# Engineering an antibody Fv against a Clostridium YetF domain-containing protein

The target was a YetF domain-containing protein from Clostridium: MPIIYVLDGHVNKNALTTSGKNKYWIEHELKKHHINSIKDVLIAMIDTQGQFVYQLYDKNEKEKGAKK

The starting Fv, with heavy chain (HC) and light chain (LC) each numbered sequentially, was: VH: QVQLVQSGGEVKKPGASVKVSCKASGYSFRLHYISWVRQAPGQGLEWMGWINPSSGKTNYEQKFQGRVTMTTDTSTGTAYMELRSLTSDDTAVYYCARALTAPEIGYPLDFLIVWGQGTTVTVSS VL: DIQLTQSPDSLAVSLGERATINCKSSQSLFDSKEKVNYLAWYQQKPGQPPKLLIYWASQRYSGVPDRFSGSGSGTDFTLTISSLQAEDVAVYYCQQYLQDPYTFGGGTKVDIK

This is the structural model for those sequences.
């Protein structure tokens, strides 16, 4: 089951608690990817295959849009 | 903080048009779809369509195709919904709402996270 | 189009008791590849816009109290309020986002008995 831990720049504390994790775990995972501020994170999650995946608010991504 | 603020309520006569605005703040406006949802008095929610602000691409529910136009002004971070040829059946509260768009994630995120406060449109003769 | 049928249309529940709301979809909402259901639940209080409670059928959105839980898969889904509070008086809607047009259930009004 995939789990979203950060959404729209905010930590989902329910997701941390339910999965037996804490704020230090999510901060550590983000630091592995050179991410130092949760407010810069659009989404961060564990996918169906157990991989940590994320997308940032890119200050330069104002030029990009959704492809849907 | 992410916020959607809509224009004020309007009273219209049958046959007129209405254009509702939705000003976004607190996020990269071009990156995320805006959906429009309406609610007639005492009724449930009805999805009208979405717009991709970066491309201008839209997808309208068939019931509204030909009567609705959704646009954006990226310089002001504002979405617009115009509904033409109004009838009393169009009396409703109109909401804009933002879904998260994250193409690199590959997961469906089209649930509606942030909603505007609603705009009441009354159509009466 | 995918139809969502909610039941009951309304229910009255004593404070602290369990409230159960059902949503049935005319088509499966399950994605076997991503292992998620494209179903969300919203709460709407009078004079307010809807507020997201649950996504992927069972995941609570940030800040939603743990007395709210979602369950089900495929075509049959349930929203449960384990211990009803006064502030939970509202209309609750399910919504599918599997395919356009996105559709909502007809709503379930929850009141205190």
């Amino acid at each position: 089951m995939p789990i979203i831990y950060v959404l729209d720049g905010h930590v989902n504390k329910n997701a941390l608690t339910t999965s037996g994790k804490n704020k230090y775990w999510i901060e550590h995972e983000l630091k592995k990817h050179h991410i130092n501020s949760i407010k810069d994170v659009l989404i961060a999650m564990i996918d169906t295959q157990g991989q940590f995946v994320y997308q940032l608010y890119d200050k330069n991504e104002k030029e990009k849009g959704a492809k849907k | 903080q992410v916020q959607l603020v809509q224009s004020g309520g309007e009273v219209k006569k049958p046959g007129a048009s209405v254009k509702v605005s939705c000003k976004a703040s607190g996020y990269s406006f071009r990156l995320h779809y805006i959906s429009w949802v309406r609610q007639a008095p005492g009724q449930g929610l009805e999805w009208m369509g979405w717009i991709n602000p970066s491309s201008g691409k839209t997808n309208y529910e068939q019931k509204f195709q030909g009567r609705v136009t959704m646009t954006t002004d990226t310089s002001t971070g504002t979405a617009y919904m115009e509904l033409r040829s109004l009838t009393s059946d169009d009396t409703a509260v109109y909401y804009c709402a933002r879904a998260l768009t994250a193409p690199e994630i590959g997961y469906p995120l089209d649930f509606l996270i942030v909603w505007g406060q609603g705009t009441t449109v009354t159509v009466s003769s | 189009d995918i139809q969502l049928t909610q039941s009951p249309d309304s229910l009255a529940v004593s404070l602290g008791e369990r409230a159960t709301i059902n949503c049935k979809s005319s088509q499966s909402l399950f994605d076997s590849k991503e292992k998620v259901n494209y179903l969300a639940w919203y709460q709407q209080k009078p004079g307010q816009p809807p507020k997201l409670l649950i996504y992927w059928a069972s995941q609570r959105y940030s800040g939603v109290p743990d007395r709210f839980s979602g369950s089900g898969s495929g075509t049959d889904f349930t929203l449960t309020i384990s211990s009803l509070q006064a502030e939970d008086v509202a209309v609750y809607y399910c919504q599918q986002y599997l395919q356009d047009p996105y559709t909502f259930g007809g709503g379930t009004k929850v009141d205190i008995k």

All structures and binding outcomes here were computed, and none was tested by experiment.

## Trial 1: HC S28G and LC E34D

HC S28G with LC E34D gave stronger predicted binding than the starting design, and both mutations were kept. HC position 28 had no stable target contact before or after. The shorter LC D34 lost a backbone hydrogen bond to target T48, while HC Y107 settled against that threonine. Other LC contacts with target N12, N14 and K68 disappeared, so the contacts did not readily explain the gain.

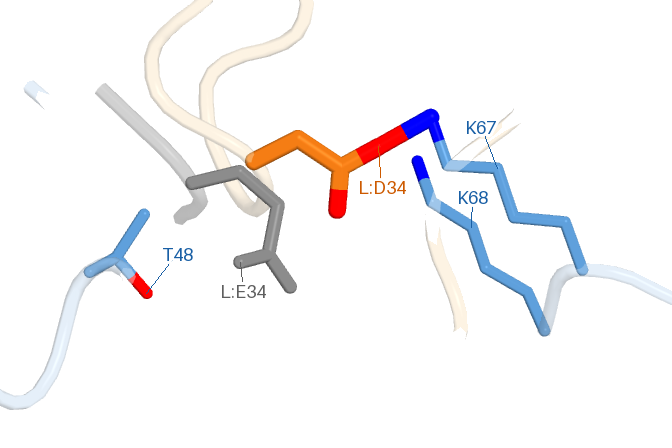
LC E34D is shown with the old side chain in gray, the new one in orange, and target T48, K67 and K68 in blue. Only one of the repeated predictions is pictured each time, with dashes for its possible hydrogen bonds; only those that persist from model to model count as bonds in the text.

## Trial 2: HC L31N/N52K

As modelled, HC L31N/N52K strengthened binding, and the pair entered the working design. In CDR-H1, HC L31 had rested against target E61. The asparagine instead lay against target L42 and Y57 and hydrogen-bonded to the backbone of D58. An amide probably suited this partly polar surface better than leucine did. HC position 52 made no persistent contact in either form, although its contribution could not be separated.

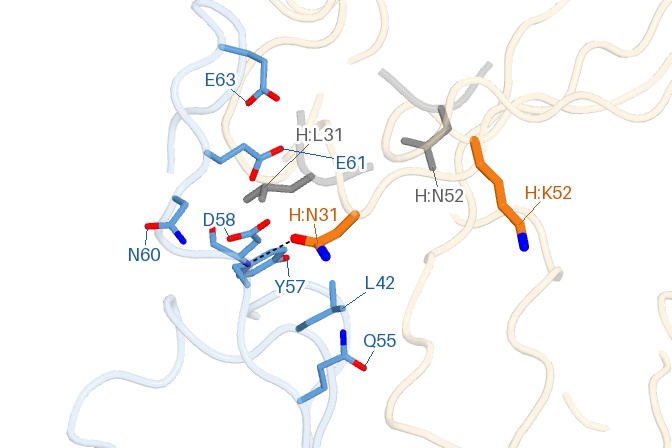
HC L31N/N52K is shown with target residues including L42, Y57, D58 and E61.

## Trial 3: HC E104K

Computationally, the binder carrying HC E104K bound comparably to the working design, which stayed unchanged. Both glutamate and lysine at this CDR-H3 position touched target Q55 and formed a backbone hydrogen bond to it. A bond made through the main chain would be expected to tolerate a reversal of side-chain charge.

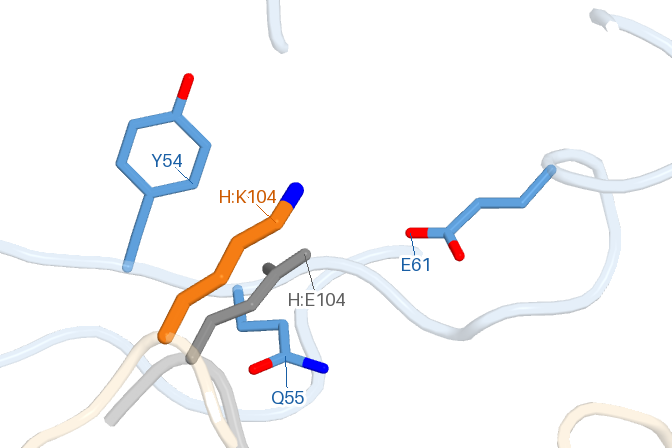
HC E104K is shown with target Y54, Q55 and E61.

## Trial 4: LC Y55I/W56P

In silico, the affinity of the LC Y55I/W56P variant declined sharply, and it was discarded. LC Y55 had lain against target I4 and hydrogen-bonded to N12, while LC W56 in CDR-L2 had covered target P2, I4 and M45. Isoleucine only grazed target I4, and proline scarcely reached target M1. Removing both rings probably uncovered a hydrophobic patch, and proline may also have distorted the loop.

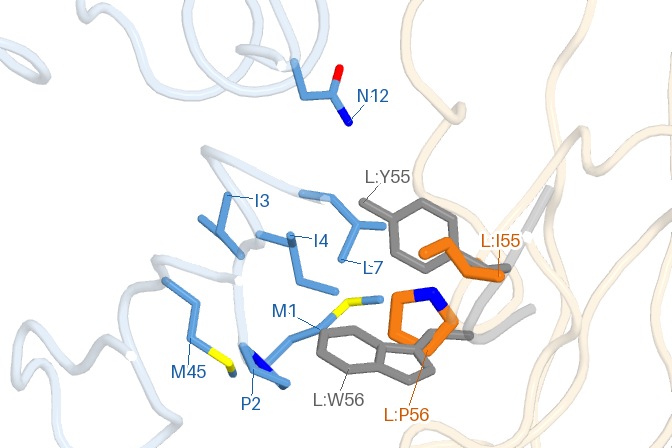
LC Y55I/W56P is shown with target residues including M1, P2, I4, N12 and M45.

## Trial 5: HC T101D

Against the working design, HC T101D was predicted to bind more strongly, and it was adopted. Threonine and aspartate alike only brushed target L42 and Q55. Elsewhere, HC H32 gained contact with target D8, and HC L100 with target I43. The benefit may therefore have been indirect, arising from a shift in how CDR-H3 sat.

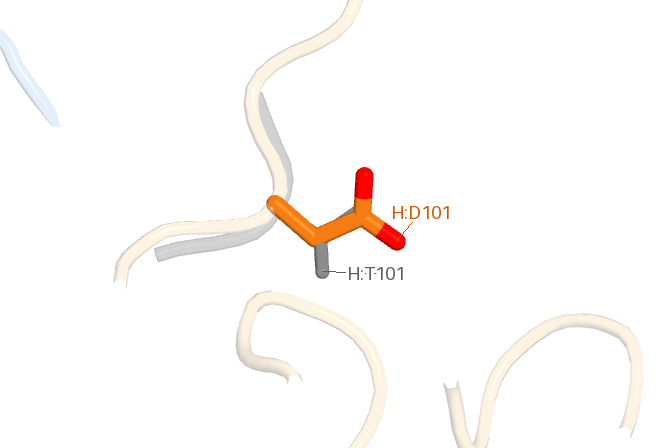
HC T101D is shown with no target residue close enough to be drawn.

## Trial 6: HC L100F

In the prediction, HC L100F weakened binding, so leucine stayed. This CDR-H3 leucine had nestled among target L7, D8, L42 and I43. Phenylalanine kept all but I43, while HC H32 lost its hold on target D8 and HC Y27 lost a hydrogen bond to the target K39 backbone. The ring was plausibly too bulky or rigid for the site, despite being hydrophobic.

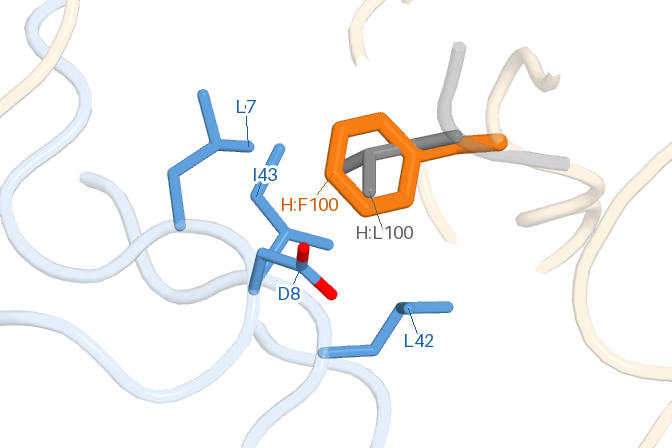
HC L100F is shown with target L7, D8, L42 and I43.

## Trial 7: HC E104K and LC D34N

Computationally, the binder carrying HC E104K and LC D34N bound about as well as the working design, and neither mutation was kept. This time HC K104 lost the backbone hydrogen bond to target Q55 and only skimmed that residue. LC N34, like the aspartate, remained at the fringe of target P2 and T48. Neither negative charge appeared important.

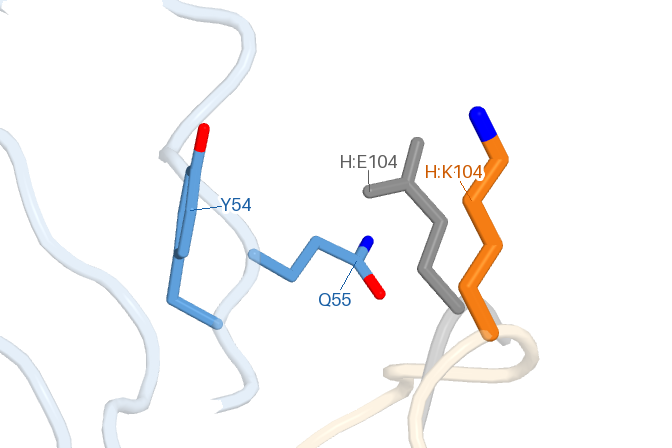
HC E104K is shown with target Y54 and Q55.

## Trial 8: LC Y55F

In silico, the affinity of the LC Y55F variant was on par with that of the working design, which retained tyrosine. Phenylalanine at this framework position preserved the contact with target I4 but, lacking a hydroxyl, gave up the hydrogen bond to target N12. That bond thus seemed dispensable, and its loss was unlikely to explain the decline in trial 4.

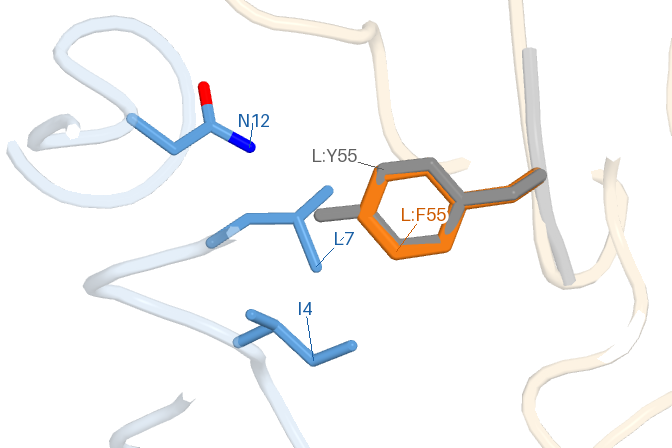
LC Y55F is shown with target I4, L7 and N12.

## Trial 9: HC H32S and LC R60L

Compared with the working design, HC H32S with LC R60L gave stronger predicted binding, and both were carried forward. The small HC S32 gave up the histidine's packing and hydrogen bond with target D8. LC L60 behaved like the arginine, touching target N14 and making a backbone hydrogen bond to N12.

Meanwhile, HC G28 gained a backbone hydrogen bond to target E61. Better seating of CDR-H1 may have outweighed the losses, which included the contact between HC L100 and target I43, but neither mutation could be credited alone.

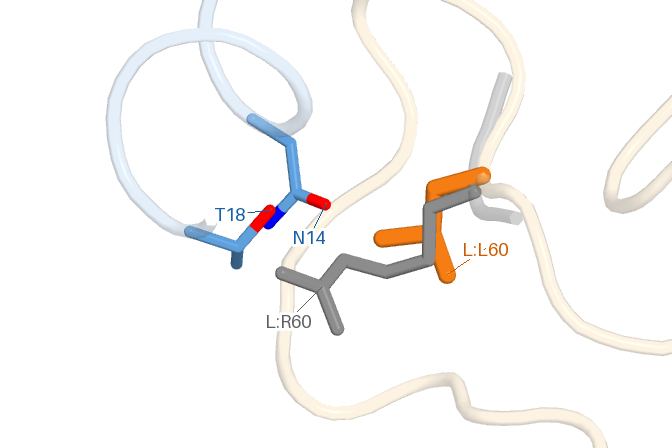
LC R60L is shown with target N14 and T18.

## Trial 10: HC G28P/L100R

As modelled, HC G28P/L100R greatly weakened binding, and the pair was rejected. HC R100 stayed against target L7 and L42 and formed a salt bridge with D8. HC P28 touched target Y57 and E61, but the backbone hydrogen bonds from HC positions 28 and 29 to E61 vanished, as did the bond from HC N31 to target D58.

Proline lacks an amide hydrogen and restricts the backbone, so it may have disrupted CDR-H1. Placing a charge between target leucines may also have been costly.

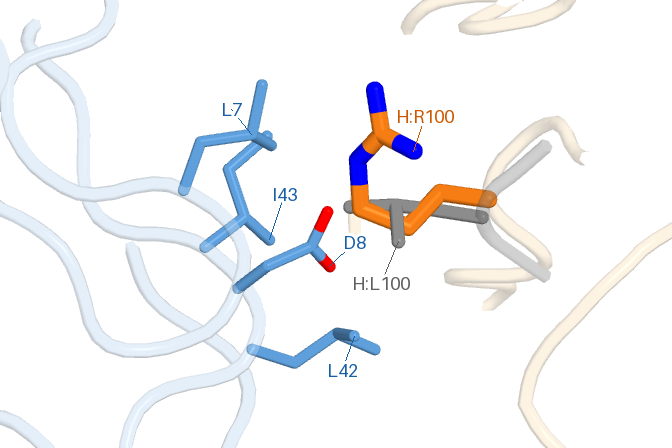
HC L100R is shown with target L7, D8, L42 and I43.

## Trial 11: HC L100F and LC S58Y

Computationally, the binder carrying HC L100F and LC S58Y bound less favorably than the working design and was set aside. LC Y58 made fuller contact with target M1 than serine had, and hydrogen-bonded to the target P2 backbone. HC F100 still met target L7, D8 and L42, but HC I113 lost contact with L7. Given trial 6, the phenylalanine probably imposed a cost that the new LC contacts could not repay.

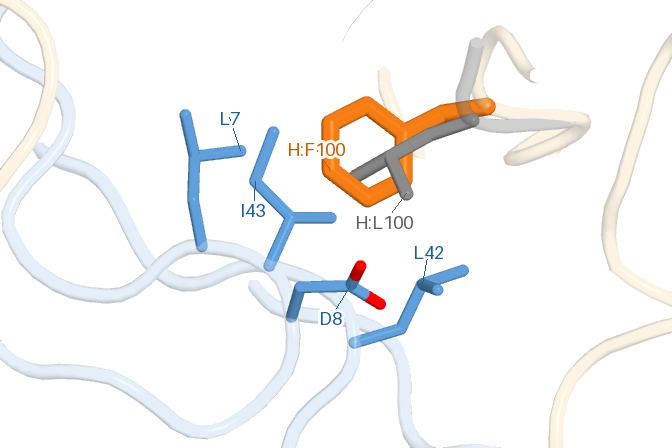
HC L100F is shown beside target L7, D8, L42 and I43.

## Trial 12: HC Y27F and LC S62I

In silico, affinity with HC Y27F and LC S62I roughly matched that of the working design, so neither was adopted. HC F27 stayed against target Y57 and K62 but lost the contact with E61 and the hydrogen bond to the K39 backbone. LC I62 extended the serine's contact with target N12 to H10 and V11. The changes may have cancelled, or each may have mattered little.

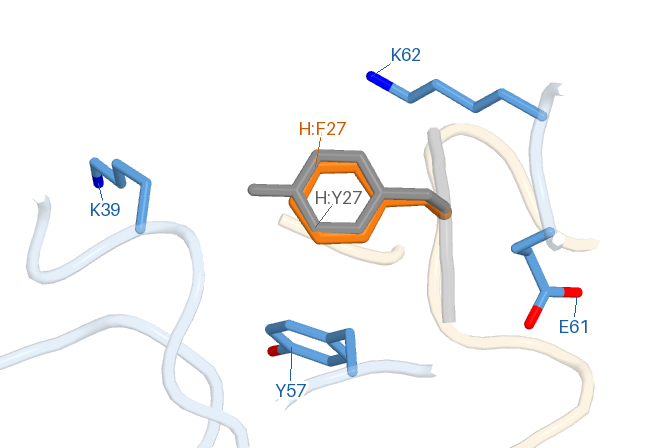
HC Y27F is shown with target K39, Y57, E61 and K62.

## Trial 13: HC G28R/Y107K

Against the working design, HC G28R/Y107K gave weaker predicted binding and was dropped. HC Y107 in CDR-H3 had spanned target P2, M45, D47 and T48, hydrogen-bonding to both the backbone and side chain of T48. Lysine reached only M45. HC R28 exchanged the glycine's backbone bond to target E61 for packing and a hydrogen bond with target Y57. Loss of the tyrosine was a plausible cause, though it was not tested alone.

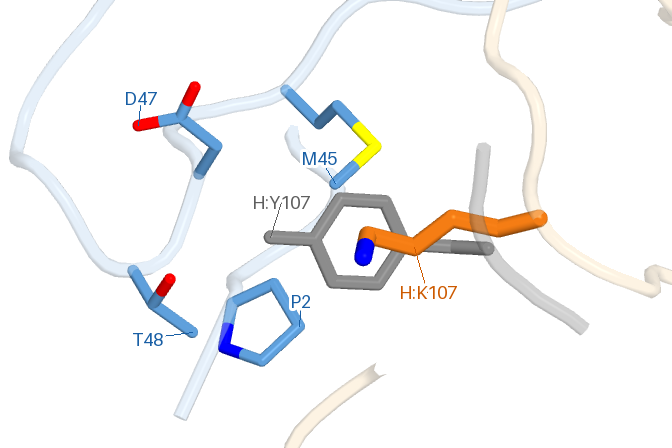
HC Y107K is shown with target P2, M45, D47 and T48.

## Trial 14: HC E104K

In the updated working design, HC E104K left predicted binding essentially as it was, and glutamate was retained. Lysine preserved both the packing and the backbone hydrogen bond with target Q55, again suggesting that this site was indifferent to the sign of the charge.

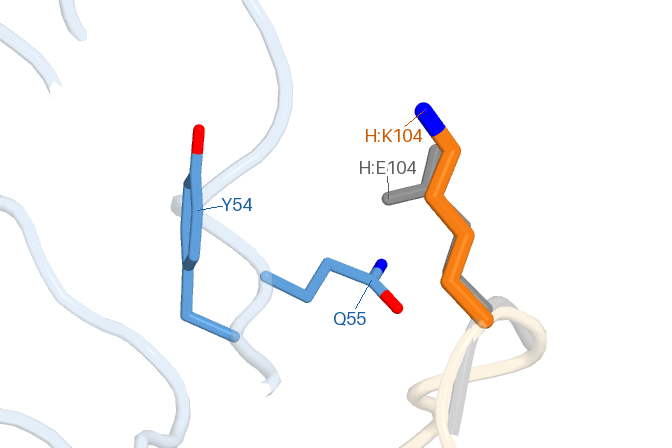
HC E104K is shown beside target Y54 and Q55.

## Trial 15: HC I113L

Computationally, the binder carrying HC I113L bound comparably to the working design, and the mutation was not kept. The CDR-H3 isoleucine had touched target L7, whereas leucine touched the adjacent D8. Moving the side-chain branch apparently traded one contact for another of similar value.

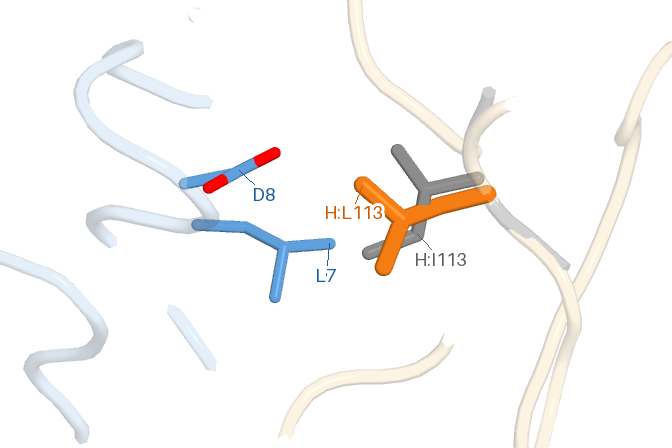
HC I113L is shown with target L7 and D8.

## The final design and the target's preferences

The best design emerged from trial 9 and carried HC S28G/L31N/H32S/N52K/T101D and LC E34D/R60L. Its interface was confidently modelled, and its predicted binding was far stronger than that of the starting Fv.

Its sequence was: VH: QVQLVQSGGEVKKPGASVKVSCKASGYGFRNSYISWVRQAPGQGLEWMGWIKPSSGKTNYEQKFQGRVTMTTDTSTGTAYMELRSLTSDDTAVYYCARALDAPEIGYPLDFLIVWGQGTTVTVSS VL: DIQLTQSPDSLAVSLGERATINCKSSQSLFDSKDKVNYLAWYQQKPGQPPKLLIYWASQLYSGVPDRFSGSGSGTDFTLTISSLQAEDVAVYYCQQYLQDPYTFGGGTKVDIK

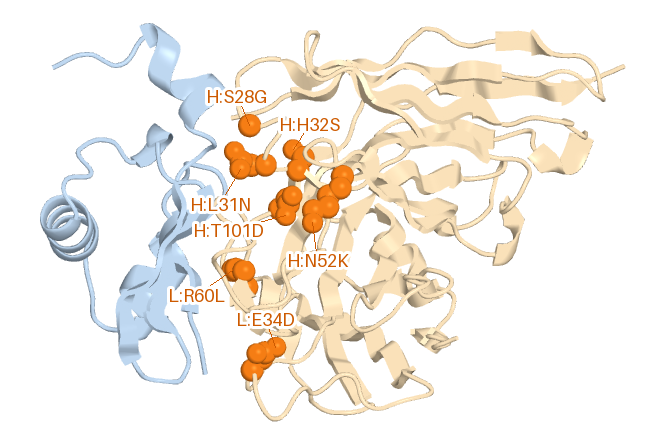
The whole final complex is shown with the target in pale blue, the binder in pale orange and the side chains that differ from the start as orange spheres.

The predictions favored aromatic side chains over target P2, I4 and M45, supplied by LC Y55, LC W56 and HC Y107, the last also hydrogen-bonding to target T48. The target strand residues L7, L42 and I43 were met largely by aliphatic side chains at HC L100, I105, L109 and I113, with HC R98 forming a salt bridge to target D8. Near target Y57, D58 and E61, the favored designs had glycine at HC 28 and asparagine at HC 31, in a loop that made hydrogen bonds through and to backbone atoms.

The charge at HC 104 and the hydroxyl of LC Y55 appeared to matter little. The predictions disfavored phenylalanine at HC 100, along with combinations that put arginine there, placed proline at HC 28 or LC 56, or stripped the aromatic rings from LC 55, LC 56 or HC 107.